Engineer: The target is a BolA family transcriptional regulator: MEYATRMRRKLTDALAPERLDIQDDSGRHAGHGGAHPEGETHFHVTIVSAAFAGKSRVERQRLVYDLLAQEMAERVHALGLTTLAPEEAR

The starting nanobody is: QVQLQESGGGLVQAGGSLRLSCTTSGFTSNSIAMSWFRQAPGEEREFVGEIRLDDGSTRYADSVKGRFTISRDNAKNTFYLQMNSLKTEDTAVYYCARLTVNPIPNGYLYQYDPWGQGTQVTVSS

Predicted complex (target, then binder):
């Protein structure tokens, strides 16, 4: 859970999200070259934040990738992102 | 379709140097970086370093910072890992991997795909 905790802290501090869902999908990739026995290599992160208002989806996702670049470099080999403004989450 | 091939591994004495190569069959518009990883026997795979394709900036794991340098030769579709001041703990299989971004139904997926087959580096005392 080390990486999920790090990502949650960074995303909360930077984006003050109304919803933050961090799903560890690593179990579906066990046995692949990118997998790790203790997980935390494959995540899908769903973020609902007012900070995304006025930004394109690409701009939002680049912002989140840049915030998590250290985790991507270290252990998180696959990162799926869903980034929504609050009005889009209805 | 994109393929990666590492080469240049071998046996080297501690304190020595070795240069690894990663040759690619090409890049796509969704390629954003090339990264090096390594895995020692009985250990987990760990990040070594990466070079971004858009601006050439690099970053490195603390364990290799100052000793390893990543560079790119665009004319040869080749990336290099220059390893200096090698230590026995640098013994590992070294892999290169391409970082990509692709759209998915509700977002975008950032992942390393493909991975190379690996090249063995052995550092003797």
């Amino acid at each position: 859970m080390e990486y999920a905790t790090r990502m949650r802290r960074k995303l909360t501090d930077a984006l003050a999200p109304e919803r933050l869902d961090i799903q560890d999908d690593s179990g579906r990739h066990a046995g692949h070259g990118g997998a790790h026995p203790e997980g935390e290599t494959h995540f899908h992160v769903t973020i609902v934040s007012a900070a995304f208002a006025g930004k394109s989806r690409v701009e939002r996702q680049r912002l989140v990738y840049d915030l998590l670049a250290q985790e991507m470099a270290e252990r998180v080999h696959a990162l799926g992102l869903t980034t929504l403004a609050p009005e889009e989450a209805r | 379709q994109v393929q990666l091939q590492e080469s240049g591994g071998g046996l080297v004495q501690a304190g020595g140097s070795l240069r690894l190569s990663c040759t690619t069959s090409g890049f796509t518009s969704n390629s954003i970086a090339m990264s090096w990883f390594r895995q020692a026997p009985g250990e987990e795979r760990e990040f070594v370093g990466e070079i971004r394709l858009d601006d050439g900036s690099t970053r490195y794991a603390d364990s290799v910072k100052g000793r390893f340098t990543i560079s790119r030769d665009n004319a040869k579709n080749t990336f290099y890992l220059q390893m200096n001041s090698l230590k026995t703990e640098d013994t590992a299989v070294y892999y290169c991997a391409r970082l990509t971004v692709n759209p998915i139904p509700n977002g975008y997926l950032y992942q390393y795909d493909p991975w190379g087959q690996g090249t063995q580096v052995t550092v003797s005392s």

Where do they meet?

Analyst: Along a target helix bearing Arg57, Gln61 and Tyr65, and a target strand running from Ala78 to Thr82, which pairs with the backbone of the binder's CDR3. Numbering is sequential along each chain, not an antibody scheme. All structures and outcomes here are computed predictions, not measurements.

Engineer: Binder Ile104, in CDR3, grazes target His44 and Gly80. Does I104T retain, exceed or fall short of the starting design's binding?

Analyst: It is predicted to retain it. Thr104 makes no lasting contact, while binder Tyr110 gains a hydrogen bond to the backbone of target Gln61. The isoleucine probably contributes little. The start remains our template, the design we build on.

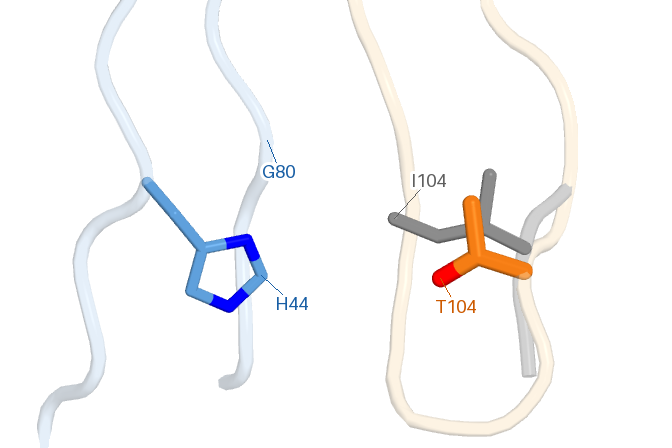
I104T beside target His44 and Gly80, with the old side chain gray, the new one orange and target residues blue. Here and below, any dashes link polar atoms that lie close in one sampled model; the text counts only contacts that most of the models share.

Engineer: Binder Asp54, in CDR2, has no steady contact. In CDR3, Tyr108 rests on target Arg57 and Gln61 and pairs backbones with Leu81, while binder Gln111 touches target Ala78. Is D54A/Y108E/Q111V favourable or unfavourable?

Analyst: Unfavourable in the prediction, with no reliable pose. Losing the aromatic packing may matter, but the three mutations cannot be separated.

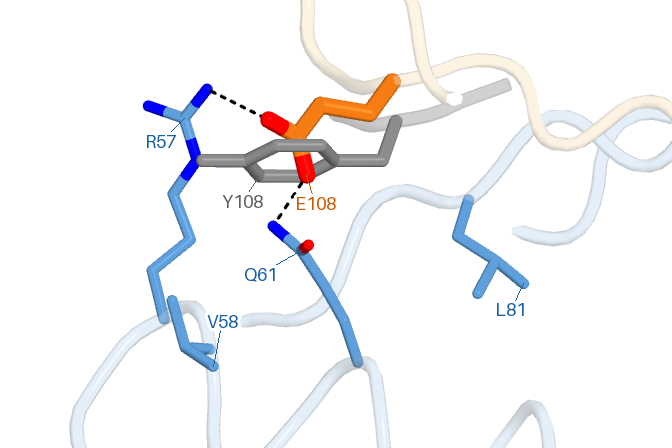
Y108E with target Arg57, Val58, Gln61 and Leu81.

Engineer: Binder Tyr110, in CDR3, lies against target Tyr65 and Leu81 and pairs backbones with Leu79. Will the target be bound less tightly after Y110E?

Analyst: Yes, less tightly, as modelled. No convincing complex emerges, probably because a carboxylate is a poor substitute for a ring on this hydrophobic patch.

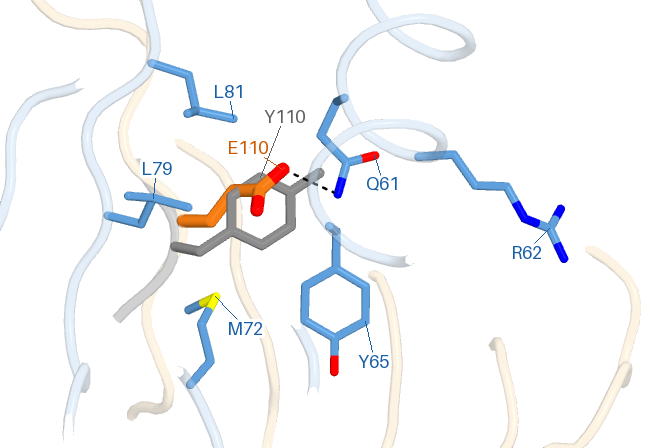
Y110E with target Tyr65, Leu79, Leu81 and their neighbours.

Engineer: Binder Ala33, in CDR1, has no stable contact, and Tyr108 still leans on target Arg57 and Gln61. So if I introduce A33L/Y108V, does binding go down?

Analyst: No, predicted binding goes up, and this becomes the template. Leu33 brushes target Tyr65. Val108 gives up target Arg57 but keeps Gln61 and the backbone bond to Leu81. These contacts don't reveal which mutation helps.

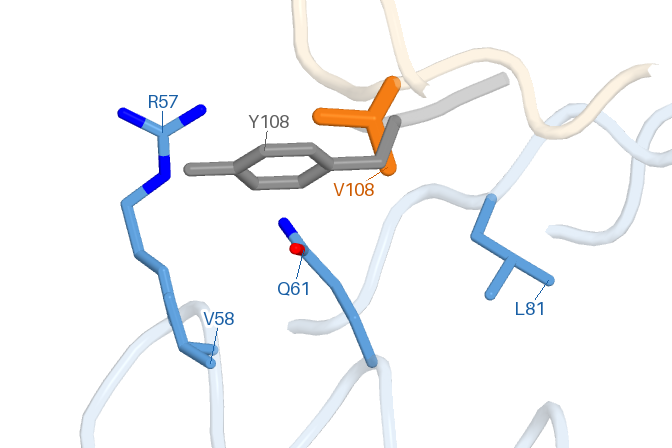
Y108V with target Arg57, Val58, Gln61 and Leu81.

Engineer: Binder Leu99, in CDR3, sits against target Tyr65. Does L99Y match, exceed or fall short of the template?

Analyst: It falls far short in the prediction and has no dependable pose. The larger ring may not fit these surroundings.

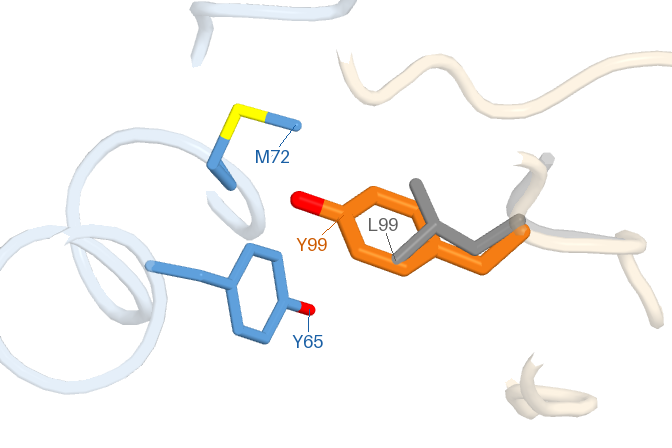
L99Y laid onto the earlier design's pose, with target Tyr65 and Met72.

Engineer: Binder Gly107, in CDR3, lightly touches target Leu81 and Thr82. Is G107Y favourable or unfavourable for binding?

Analyst: Strongly unfavourable, as computed. The variant cannot be placed with confidence. Glycine may allow a backbone shape or close approach that tyrosine prevents.

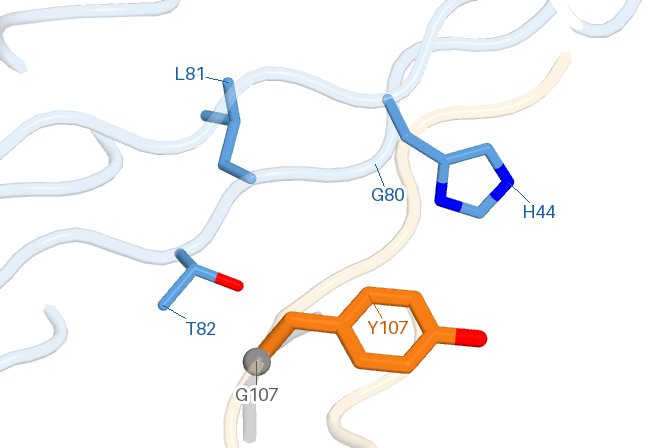
G107Y with target His44, Gly80, Leu81 and Thr82.

Engineer: Binder Thr100, in CDR3, has no persistent target contact. Will T100V loosen binding?

Analyst: No, it is predicted to tighten it, and T100V joins the template. Val100 has no persistent contact either, so contacts don't explain the gain. Replacing a hydroxyl with a methyl might help the loop pack internally.

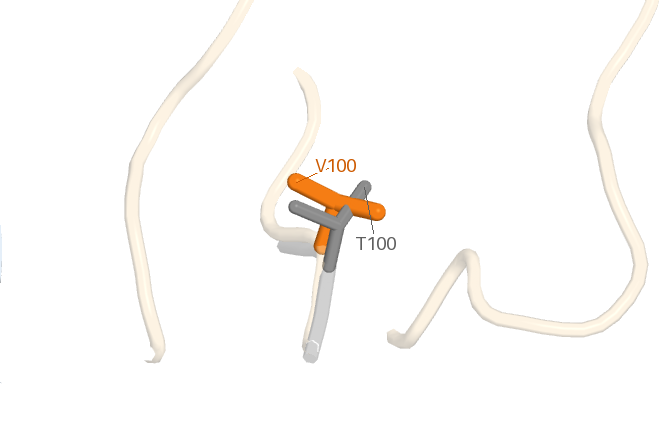
T100V, with no target residue near enough to draw.

Engineer: Binder Leu99 still meets target Tyr65. If I introduce L99Y on this template, does binding go down?

Analyst: Yes, predicted binding drops sharply. Tyr99 reaches both target Tyr65 and Met72, so its contacts don't account for the loss. Accommodating the ring may strain the binder.

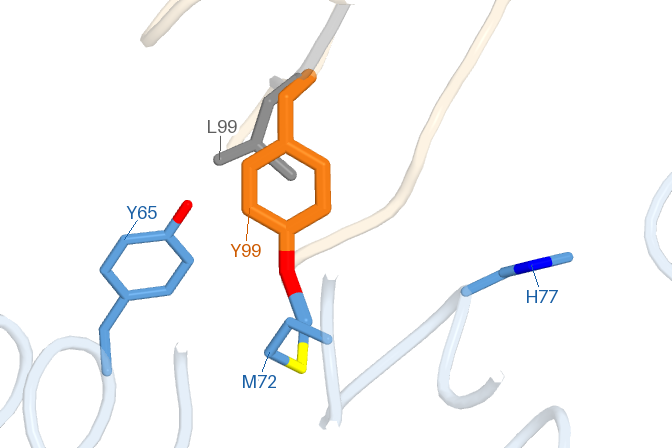
L99Y with target Tyr65, Met72 and His77.

Engineer: Binder Asn106, in CDR3, hydrogen-bonds through its backbone to target Thr82. Does N106S retain, exceed or fall short of the template's binding?

Analyst: It retains it, as modelled. Ser106 makes the same backbone bond, which is probably why the swap matters little. The template keeps Asn106.

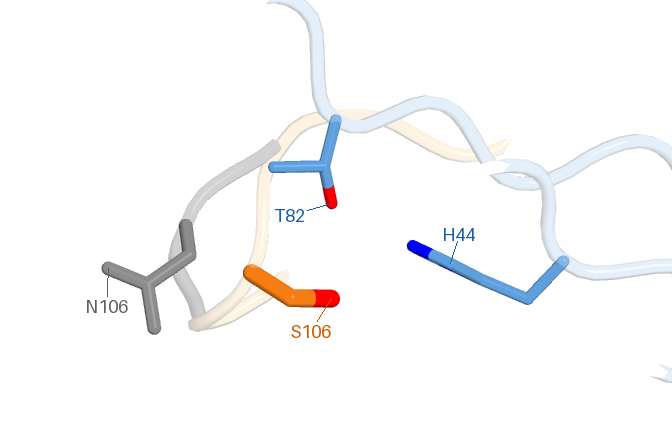
N106S with target His44 and Thr82.

Engineer: Binder Glu50, in CDR2, lacks a steady contact, Asn106 bonds to target Thr82, and binder Val108 meets target Gln61 and Leu81. Is E50G/N106S/V108Y favourable or unfavourable?

Analyst: Favourable in the prediction, and all three carry forward. Gly50 has no steady contact, Ser106 keeps its bond, and Tyr108 regains target Arg57. Binder Ile32 picks up target Tyr65, binder Leu99 adds target Met72, and framework Glu44 forms a salt bridge with target Arg75, though binder Leu109 leaves target Ala78. N106S alone is neutral, suggesting the gain involves one or both of the others.

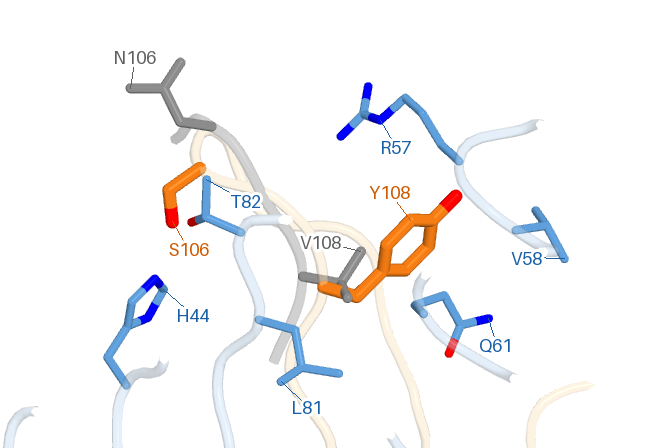
V108Y and N106S with target Arg57, Gln61, Leu81, Thr82 and their neighbours.

Engineer: Binder Val100 has no lasting contact, and Ser106 holds its backbone bond to target Thr82. Will the target be bound less tightly after V100T/S106G?

Analyst: Yes, less tightly, as computed. Thr100 makes no lasting contact, and Gly106 loses the bond, only skimming target Arg57, Leu81 and Thr82. Glycine may loosen the loop, but the variant also undoes the helpful T100V, so either could be responsible.

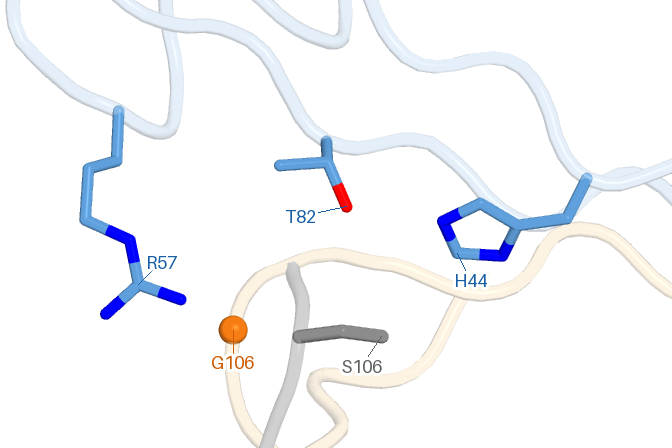
S106G with target His44, Arg57 and Thr82.

Engineer: Binder Leu99 now touches target Tyr65 and Met72. If I introduce L99Y here, does binding go down?

Analyst: No, predicted binding goes up, and Tyr99 enters the template. It keeps both contacts and hydrogen-bonds to the backbone of target Val76. Binder Leu33 gains target Ala73, binder Arg59 gains target Gln70, and binder Arg52 forms a salt bridge with target Asp66. Binder Tyr110 loses target Leu81, and binder Tyr112 loses a hydrogen bond to the backbone of target Met72.

Only E50G/N106S/V108Y separates this from the previous L99Y variant. Perhaps Gly50 makes room for the ring, but no variant isolates that.

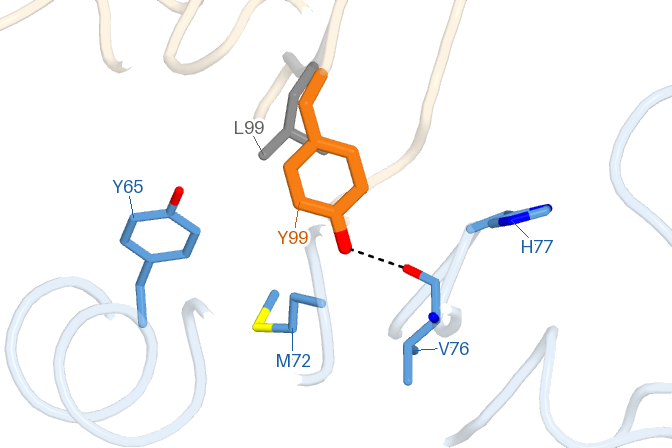
L99Y with target Tyr65, Met72, Val76 and His77.

Engineer: Binder Ile32, in CDR1, rests on target Tyr65. Does I32L match, exceed or fall short of the template?

Analyst: It is predicted to match it. Leu32 keeps that contact, and binder Tyr110 regains target Leu81. Either aliphatic shape seems to serve, and Ile32 stays.

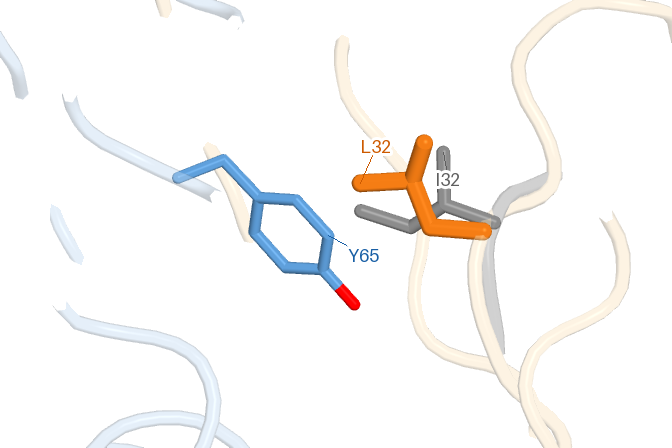
I32L with target Tyr65.

Engineer: Binder Tyr99 lies against target Tyr65 and Met72 and bonds to Val76. Is Y99N favourable or unfavourable?

Analyst: Strongly unfavourable, as modelled. Asn99 scarcely reaches target Tyr65 and Met72, and the hydrogen bond disappears. Binder Leu33 loses target Ala73, and binder Tyr110 trades packing with target Met72 and Leu79 for Leu81, although binder Glu44 gains target Pro37. Asparagine is probably too short and polar to fill this space.

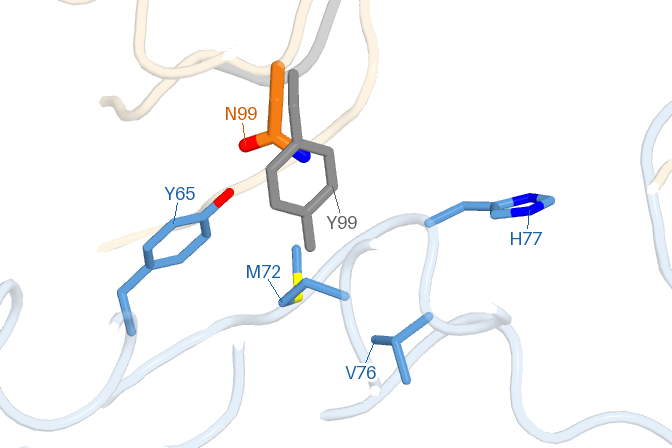
Y99N with target Tyr65, Met72, Val76 and His77.

Engineer: Binder Arg52, in CDR2, pairs with target Asp66, and binder Tyr99 has the same partners as before. Will R52Y/Y99P weaken binding?

Analyst: Yes, predicted binding is far weaker, with no trustworthy pose. Tyrosine cannot make the salt bridge, and proline lacks the aromatic ring and may distort CDR3. Either or both could explain it.

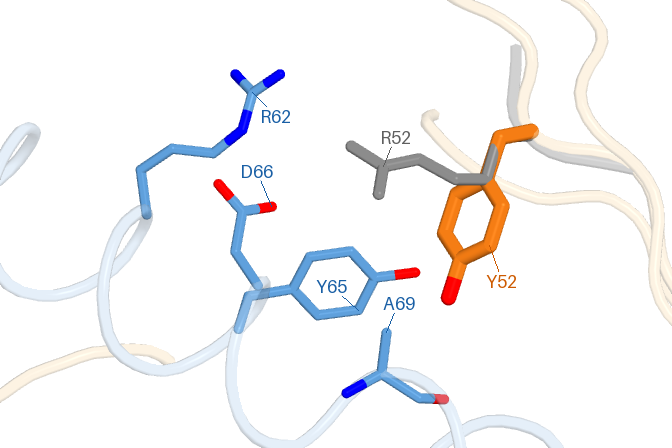
R52Y laid onto the earlier design's pose, with target Arg62, Tyr65, Asp66 and Ala69.

Engineer: Binder Tyr110 hydrogen-bonds to the side chain and backbone of target Gln61, contacts Tyr65, Met72 and Leu79, and pairs backbones with Leu79. Binder Tyr112, also in CDR3, touches target Ala73 and His77 and bonds to both backbones. If I introduce Y110F/Y112K, does binding go down?

Analyst: Yes, it drops steeply in the prediction. Phe110 keeps its packing and backbone pairing but loses the hydrogen bonds to target Gln61. Lys112 keeps target His77 but loses Ala73. Elsewhere, binder Glu44 loses its salt bridge, binder Tyr99 and Trp115 lose target Tyr65 and His77 respectively, and binder Asp54 nears the like-charged target Asp66. The missing tyrosine hydroxyls are a plausible cause, though neither mutation is isolated.

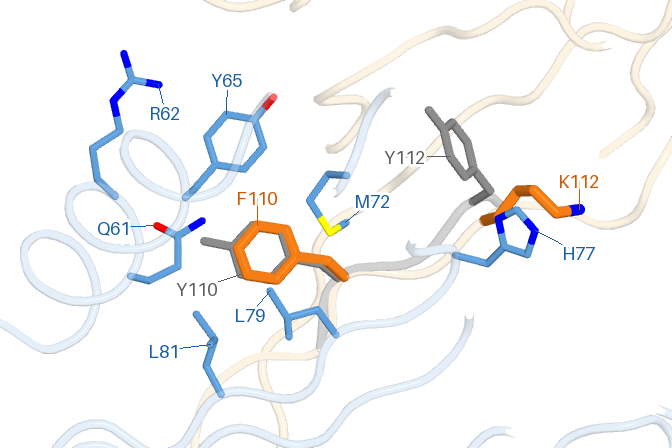
Y110F and Y112K with target Gln61, Tyr65, Met72, His77, Leu79 and their neighbours.

Engineer: Which design comes out best overall?

Analyst: The one carrying A33L/E50G/L99Y/T100V/N106S, which has a confidently modelled interface and is predicted to bind far better than the start: QVQLQESGGGLVQAGGSLRLSCTTSGFTSNSILMSWFRQAPGEEREFVGGIRLDDGSTRYADSVKGRFTISRDNAKNTFYLQMNSLKTEDTAVYYCARYVVNPIPSGYLYQYDPWGQGTQVTVSS

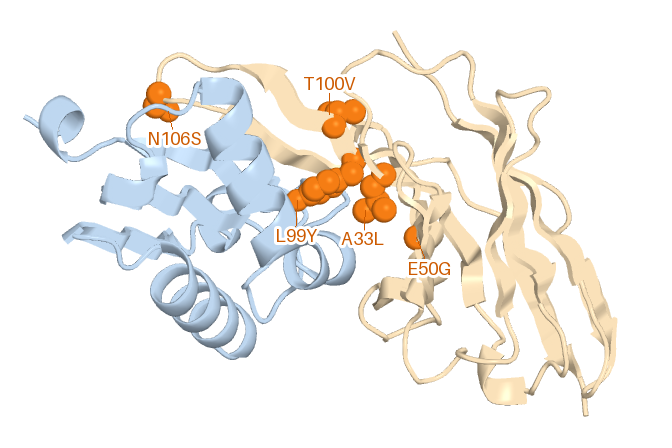
The final complex, with the target pale blue, the binder pale orange and side chains that differ from the start as orange spheres.

Engineer: What does this target want from a binder?

Analyst: The predictions favour a CDR3 that pairs with the target's backbone, with binder positions 106, 108, 110 and 112 bonding to target Thr82, Leu81, Leu79 and His77 respectively. They favour tyrosines at binder 110 and 112, which combine packing with hydrogen bonds. Position 108 accepts tyrosine or valine, 106 asparagine or serine, and 32 isoleucine or leucine. Valine is preferred to threonine at 100, despite making no steady contact. Binder Glu44 and Arg52 add salt bridges to target Arg75 and Asp66.

Binder position 99 suits a sizeable hydrophobic side chain against target Tyr65 and Met72. Tyrosine is favoured there only once E50G/N106S/V108Y is present, so a rejected mutation can deserve another look when the template changes.

The predictions argue against glutamate at binder 110, asparagine at 99 and a bulky ring in place of Gly107. Less certainly, because these come only in combinations, they disfavour glutamate at 108, glycine at 106, proline at 99 and replacing Arg52 or Tyr112.